Fitting a minibinder to the loops of a leucine-rich repeat protein

A protein surface built from loops poses a mixed chemical problem. Aromatic rings sit beside charged groups and exposed backbone, so a binder has to cover greasy patches while accommodating polar atoms that would otherwise bond to water. The site here, on a leucine-rich repeat domain-containing protein from Acholeplasmataceae, was such a surface, and the binder was a helical miniprotein of 94 residues. All structures and binding changes described here were computed, and none was checked by experiment.

The target sequence, possibly one domain of the full protein: MGLKYKATKDGITITGYDGKIIDLVIPDAIDGIPVVAIDDHAFKYCYSLKSIKFPNSITKIGNYAFFFCLDLEEIKLPMNLKSVGDYAFMNVSKVEYIVIPKSVEDVGVYSFAFHSIYGIMKKIFLERKRVPKGWKSWHFDNVFVYLKDRWEYDENGIPVVKWMNEEEAYSFLEENKRL

The starting binder: MKKLTKEQEEVIKKLIELLEDEDSEQIRGMAEKLKNSKGEESIEVVFHALIGIAFERGEKVPPSVTMDDLAEYLEDDPKIKKLFKELVRLIKED

Predicted structure:
């Protein structure tokens, strides 16, 4: 297996992958030990990565972990995720949206930030109704952020903005600028 | 979908050649990604590649950067900066 990892007292931490990887399924456990984290830089500049499936045992995604994964098309964050490091998902440019589970307590600088030549902003859907204390606008730069009362899952599990009117979406963005 | 002009393609080809000569495997990987891109996609790949290079040089490129402003972050790479400015000019003329 090309998957790189290390064992710690808390469980298995994924540290990267040897060789080219397009579609990755991270196992729930390695040698009976749960996979609990993605290390700093683990998939930094992994240009070939198109899809990744996280086990629900992961609680931490490190700094720069998916930095410039330019071909990554979809991200479903694990439901027990606690922290996301600095720059962790910066410029996952093919992703159209990310849902941030309510379990997430800490986000890093620019962890969900994107550069766009055409000003196209991506959507961040929070499973929380309020932005946690300490979260700053810089964590989510160049994106639209929706609190849980502004969106819902459709019948296929895809987040969609509640269709009241576009003014509610913009009003939410104005409120978040004060953070 | 939108095709590049011949002049735009030539500038991108020169950018690829410069990136292929870099010592960094990550920068050379961007060159490969750019070689495999087509049409207007190539412009977006150039944009991201050059932002990545700026980060490799220690520049902190804000997400709000535009095509017009990105060159300011490429001071350590004058040949790349010059070619990028030419590409931006060609895009605006098209």
């Amino acid at each position: 297996m090309g998957l790189k990892y290390k064992a710690t007292k808390d469980g298995i931490t994924i540290t990267g992958y040897d060789g080219k990887i397009i579609d990755l399924v991270i196992p729930d456990a390695i040698d009976g030990i749960p996979v609990v984290a993605i290390d700093d830089h683990a998939f930094k500049y992994c240009y070939s990565l198109k899809s990744i499936k996280f086990p629900n045992s992961i609680t931490k995604i490190g700094n720069y972990a998916f930095f410039f994964c330019l071909d990554l098309e979809e991200i479903k964050l694990p439901m027990n995720l606690k922290s996301v490091g600095d720059y962790a998902f910066m410029n996952v440019s093919k992703v159209e949206y990310i849902v941030i589970p309510k379990s997430v307590e800490d986000v890093g600088v620019y962890s969900f930030a994107f550069h766009s030549i055409y000003g196209i902003m991506k959507k961040i859907f929070l499973e929380r109704k309020r932005v946690p204390k300490g979260w700053k606008s810089w964590h989510f730069d160049n994106v639209f952020v929706y609190l849980k009362d502004r969106w819902e899952y459709d019948e296929n599990g895809i987040p969609v903005v509640k269709w009241m009117n576009e003014e509610e979406a913009y009003s939410f963005l104005e409120e978040n600028k004060r953070l | 979908m939108k095709k590049l002009t011949k002049e735009q393609e030539e500038v991108i080809k020169k950018l690829i050649e410069l990136l292929e000569d870099e010592d960094s495997e990550q920068i050379r990987g961007m060159a490969e990604k750019l070689k495999n891109s087509k049409g207007e996609e190539s412009i977006e790949v150039v944009f991201h590649a050059l932002i990545g290079i700026a980060f490799e040089r220690g520049e902190k490129v804000p997400p709000s950067v535009t095509m017009d402003d990105l060159a300011e972050y490429l001071e350590d790479d004058p040949k790349i900066k010059k070619l990028f400015k030419e590409l931006v000019r060609l895009i605006k003329e098209d």

In the starting model, binder helix 2 lay against target Tyr45 and Tyr47, while helix 3 crossed target Phe68, His115 and Ile117. The following loop reached target Tyr110 and Asp141. Each mutant was made from the running best, initially this design, and compared with it.

The first mutant changed binder Gln26 to Asp, Gly29 to Gln and His48 to Leu, and predicted binding was about the same. His48 had hydrogen-bonded to target Ser93 and the backbone of target His115, whereas leucine only grazed them. Position 26 lost a backbone hydrogen bond to target Tyr47, but Gln29 settled against that residue. Gains and losses may have cancelled, and the starting design stayed.

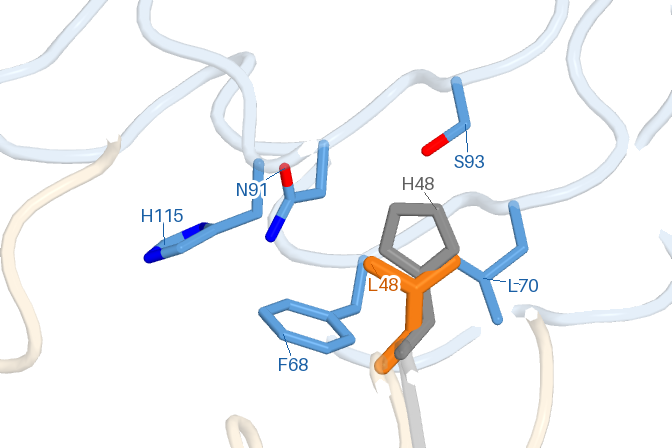
Binder His48 to Leu, with the old side chain in gray, the new one in orange, and target Phe68, Leu70, Asn91, Ser93 and His115 in blue. Here and below, any dashes link polar atoms that lie close in one sampled model; the description keeps to bonds found in a majority of the models.

With Ile27 to Met, Glu44 to Gln and His48 to Leu, the binder was predicted to bind better. Glu44 had hardly reached target Ile117, but Gln44 hydrogen-bonded to the target backbone at His115 and Ile117 and rested on target Tyr118. An amide can donate hydrogen bonds where a carboxylate cannot, a plausible reason for the gain, though this replacement was not tested alone. Leu48 sat against target Asn91, and Met27 made no lasting contact. All three replacements were carried forward.

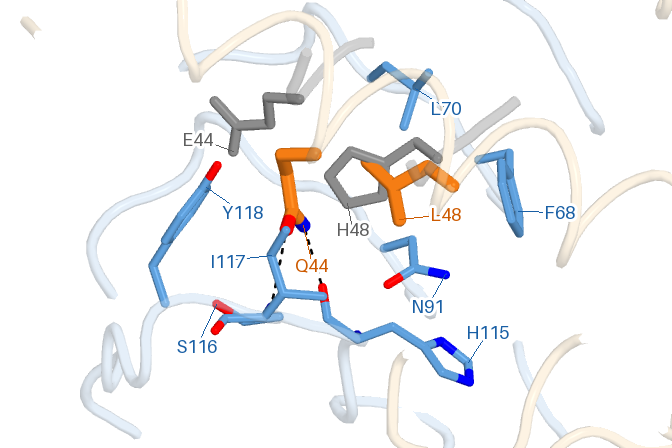
Binder His48 to Leu and Glu44 to Gln, near target Asn91, His115, Ile117 and Tyr118.

Changing Gly29 to Ile and Glu56 to Leu made predicted binding weaker. Glu56 had formed a salt bridge with target Lys44 and a hydrogen bond with target Tyr45, and leucine kept only the packing against the tyrosine. Ile29 gained contact with target Tyr47, apparently too little to compensate.

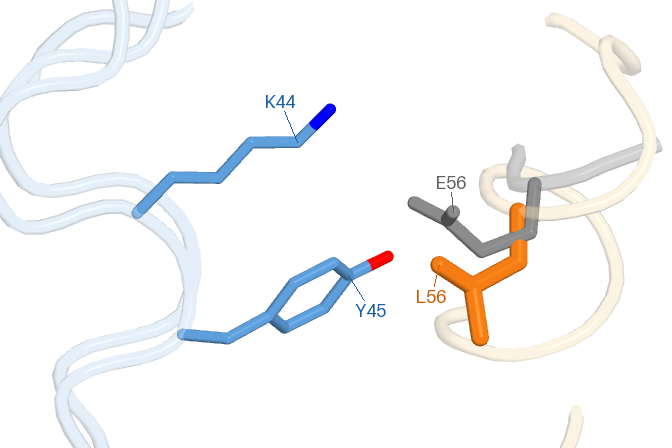
Binder Glu56 to Leu, beside target Lys44 and Tyr45.

A mutant combining Glu40 to Trp, Ile51 to Ser and Glu56 to Tyr underperformed badly in silico. Ile51 had touched both Phe68 and His115 of the target, while the small, polar serine reached only the histidine. Tyr56 gave up the salt bridge and hydrogen bond of the glutamate. These losses probably outweighed the new packing of Trp40 against target Tyr118.

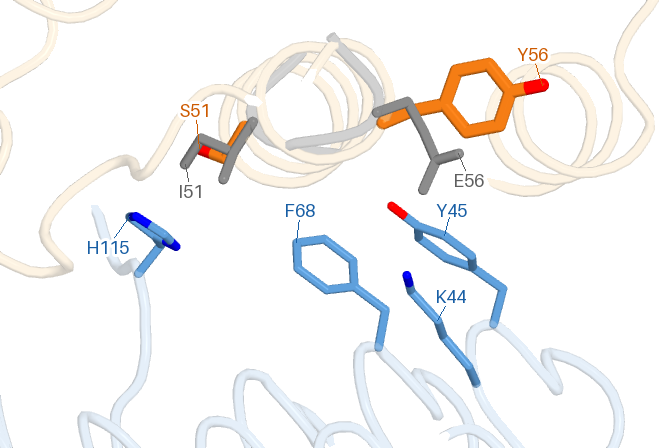
Binder Ile51 to Ser and Glu56 to Tyr, with target Lys44, Tyr45, Phe68 and His115.

For Gln26 to His, Phe47 to Tyr and Pro63 to Ala, the predicted effect was negative. Pro63 had nestled among target Met90, Tyr110, Ala113 and Asp141, of which alanine retained only Asp141. His26 lacked the backbone hydrogen bond to target Tyr47, and binder Glu56 lost its salt bridge. The binder's new Tyr47 kept the phenylalanine's partners, so the visible damage lay elsewhere.

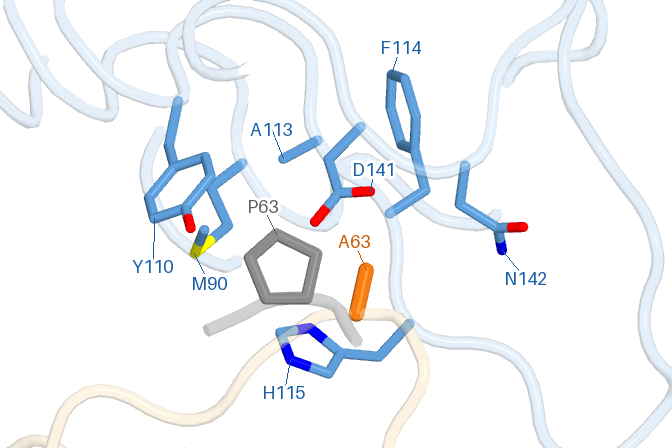
Binder Pro63 to Ala, among target Met90, Tyr110, Ala113, Asp141 and Asn142.

Replacing Gln44 with Thr, Phe47 with Leu and Lys60 with Gln left predicted binding much weaker. The shorter threonine made none of the glutamine's bonds to the target backbone. Phe47 had covered target His115, Ser116 and Ile117, but leucine covered only the last. Position 60 was marginal before and after, which suggests that the cost came from loosening the hold on this target loop.

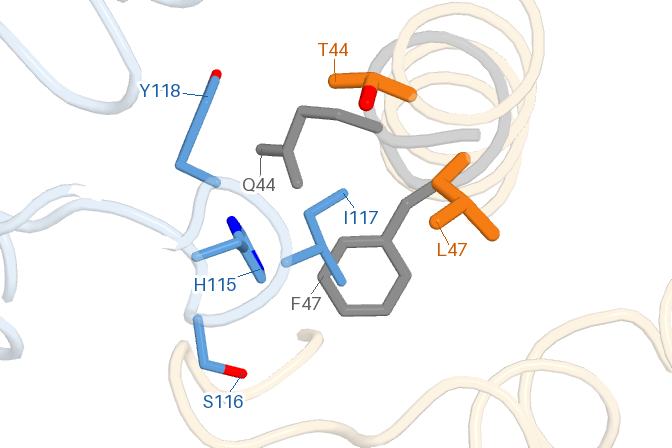
Binder Gln44 to Thr and Phe47 to Leu, along target His115 through Tyr118.

The pairing of Gln44 to Glu with Leu48 to Asn was predicted to bind far worse. Restoring glutamate removed the hydrogen bonds to the target backbone despite its similar shape, supporting the idea that position 44 needed a donor. Asn48 may have contributed too, since it put a polar amide against hydrophobic target Phe68 and Leu70.

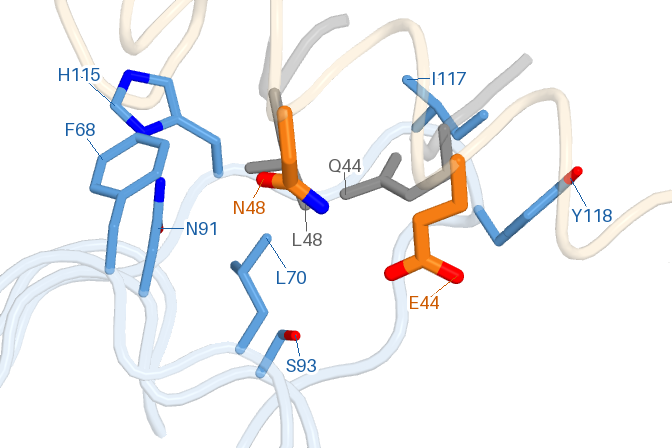
Binder Leu48 to Asn and Gln44 to Glu, with target Phe68, Leu70, Asn91, His115 and Ile117.

Phe55 to Ile together with Glu56 to Asn had a strongly negative predicted effect. The phenylalanine ring had spanned target Phe67, Tyr87 and Met90, whereas isoleucine met only Phe67. Asn56 still hydrogen-bonded to target Tyr45, but a neutral side chain could not form the salt bridge to target Lys44. Either loss could have mattered.

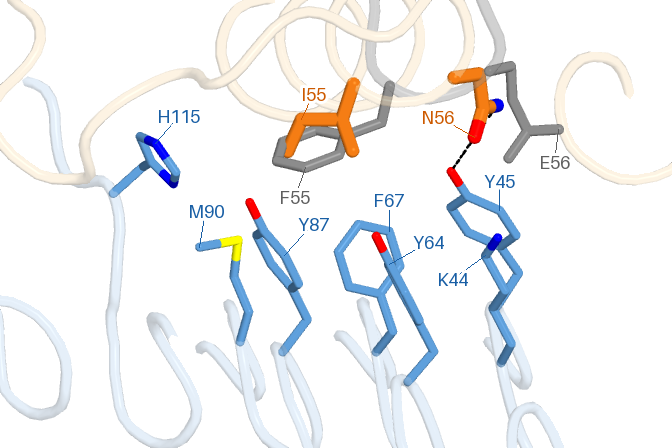
Binder Phe55 to Ile and Glu56 to Asn, with target Lys44, Tyr45, Phe67, Tyr87 and Met90.

When Leu48 to Pro was combined with Glu56 to Leu, predicted binding was far weaker. The binder could not be placed reliably on the target, so there were no new contacts to interpret. Proline lacks the backbone NH that a helix relies on, and it may have disrupted helix 3.

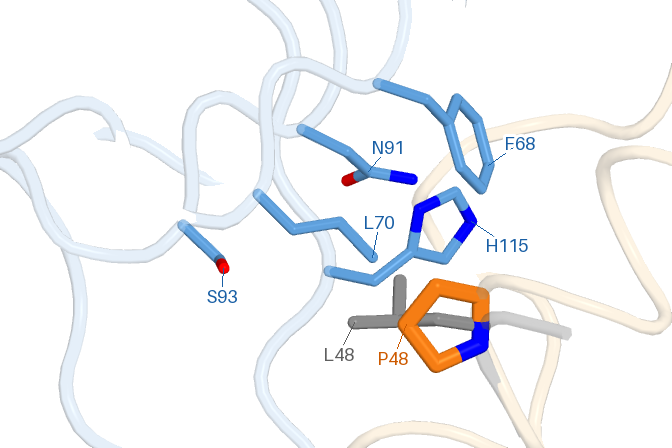
Binder Leu48 to Pro, with target Phe68, Leu70, Asn91, Ser93 and His115.

The mutant carrying Gln26 to Asp and Gly52 to Ala outperformed the running best in silico. Gly52 had offered target Tyr45 a backbone hydrogen bond, while alanine packed against both Tyr45 and Phe68 of the target. Asp26 kept the glutamine's contacts, and binder Met27 now also reached target Tyr45. The added methyl group may have filled a small gap and steadied the helix, although its effect was not separated from that of Asp26. Both replacements joined the running best.

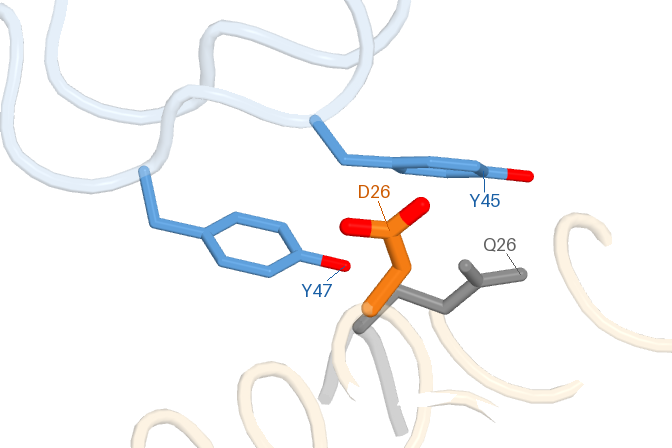
Binder Gln26 to Asp, beside target Tyr45 and Tyr47.

Glu56 to Leu with Ser64 to Ala gave a design predicted to bind worse. This time leucine had no stable target contact at all, forfeiting the links to target Lys44 and Tyr45. Ser64 had only brushed target Asn142, making the missing glutamate the likelier cause.

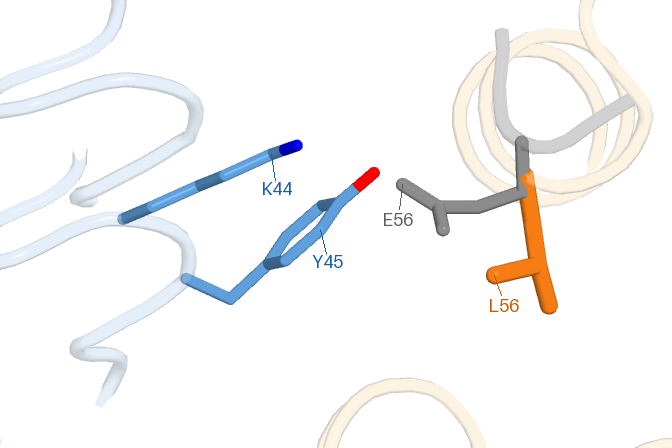
Binder Glu56 to Leu, shown with target Lys44 and Tyr45.

The predicted effect of Met30 to Leu and Val61 to Ile was negative. The long, flexible methionine had lain across target Tyr47, Phe68 and Leu70, while branched leucine touched only the tyrosine. Position 61 kept its backbone hydrogen bond to target His115. Reach, and not just hydrophobicity, seemed to count at position 30.

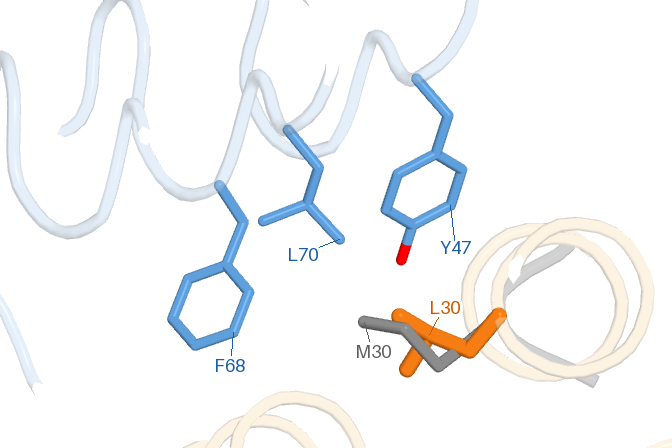
Binder Met30 to Leu, near target Tyr47, Phe68 and Leu70.

A mutant with Gly29 to Gln, Met30 to Leu and Phe47 to Tyr underperformed in silico. Leu30 again fell short of target Phe68 and Leu70. Gln29 gained contact with target Tyr47, but binder Lys33 lost it. Tyrosine at binder position 47 covered the same residues as phenylalanine, so the contacts did not reveal whether its hydroxyl carried a cost.

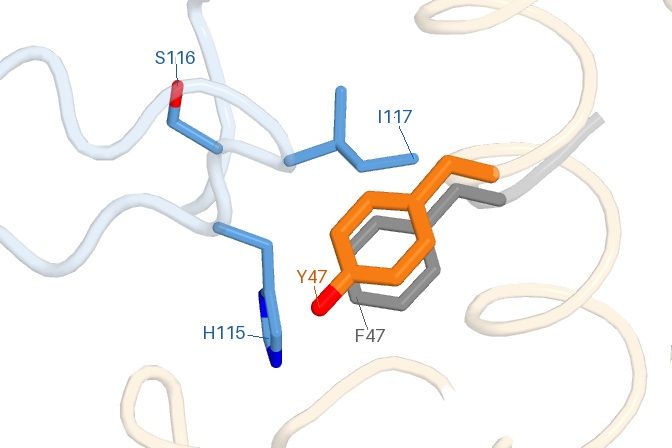
Binder Phe47 to Tyr, against target His115, Ser116 and Ile117.

After Phe47 to Lys and Pro63 to Thr, the binder was predicted to bind much worse. Of the ring's partners, lysine kept only target Ile117, and nearby binder Gln44 lost its bonds to the target backbone. Thr63 found new backbone hydrogen bonds with target Ser116, which evidently did not make up the difference. Binder Lys33 also ended up near target Lys94, a possible source of repulsion.

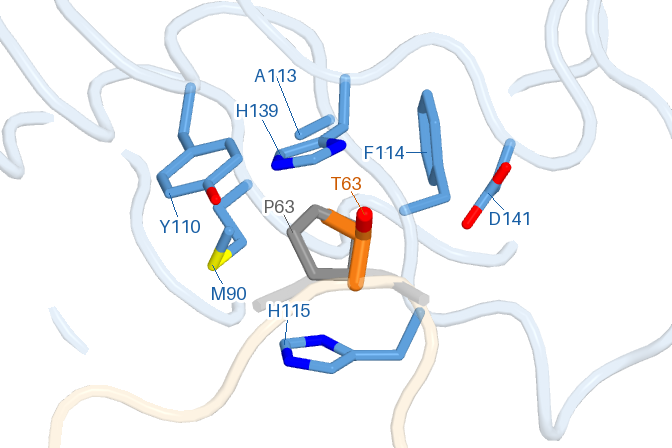
Binder Pro63 to Thr, among target Tyr110, Ala113, Phe114 and Asp141.

Leu48 to Arg and Pro63 to Lys together had a large negative predicted effect. Arg48 hydrogen-bonded to target Ser93 and the His115 backbone, as the original histidine had, but binder Gln44 and Val61 lost their bonds to that same target histidine. Lys63 merely skimmed target Tyr110 and Asp141, where proline had packed. The long, charged side chains may have displaced more useful contacts than they added.

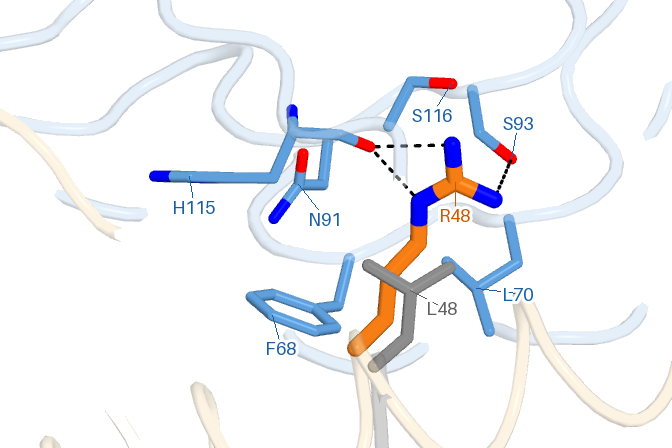
Binder Leu48 to Arg, with target Phe68, Asn91, Ser93 and His115.

With Glu40 to Ala and Lys60 to Val, predicted binding was essentially unchanged. Position 40 bonded to target Tyr118 through its backbone, which alanine could do as well. Position 60 exchanged a hydrogen bond to target Tyr64 for packing against target Tyr110, seemingly an even trade. Neither replacement was kept.

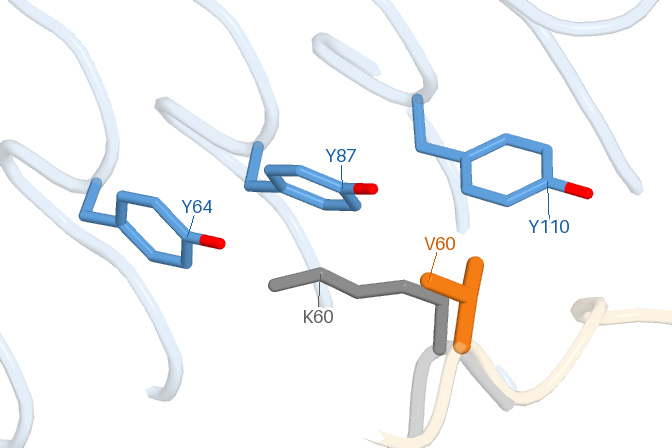
Binder Lys60 to Val, near target Tyr64, Tyr87 and Tyr110.

The best design overall carried Gln26 to Asp, Ile27 to Met, Glu44 to Gln, His48 to Leu and Gly52 to Ala. It was predicted to bind far better than the start, with a confidently modelled interface.

Its sequence: MKKLTKEQEEVIKKLIELLEDEDSEDMRGMAEKLKNSKGEESIQVVFLALIAIAFERGEKVPPSVTMDDLAEYLEDDPKIKKLFKELVRLIKED

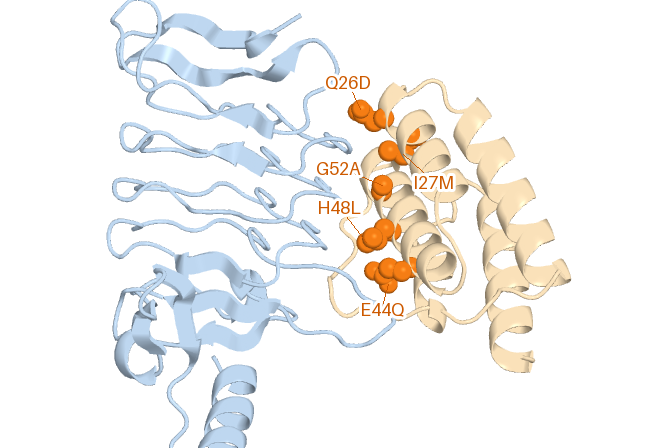
The whole final complex, with the target in pale blue, the binder in pale orange and the side chains that differ from the start as orange spheres.

For this target, the predictions favored an interface centered on binder helix 3. They preferred glutamine at position 44, able to reach and donate to the target backbone, and phenylalanines at 47 and 55 to cover the target's His115 loop and Phe67 patch. Between these, they favored nonpolar Leu48, Ile51 and a small Ala52, followed by glutamate at 56 to engage target Lys44 and Tyr45. On the flanks, they favored a long methionine at binder position 30 and proline at 63, while positions 40 and 60 tolerated the changes tried.

Because replacements always came in groups, these preferences remained inferences. The patterns to avoid were removing the charge at binder position 56, shortening or charging the side chain at 44, giving up the aromatic rings, putting proline inside helix 3, and introducing long positive side chains at 47, 48 or 63.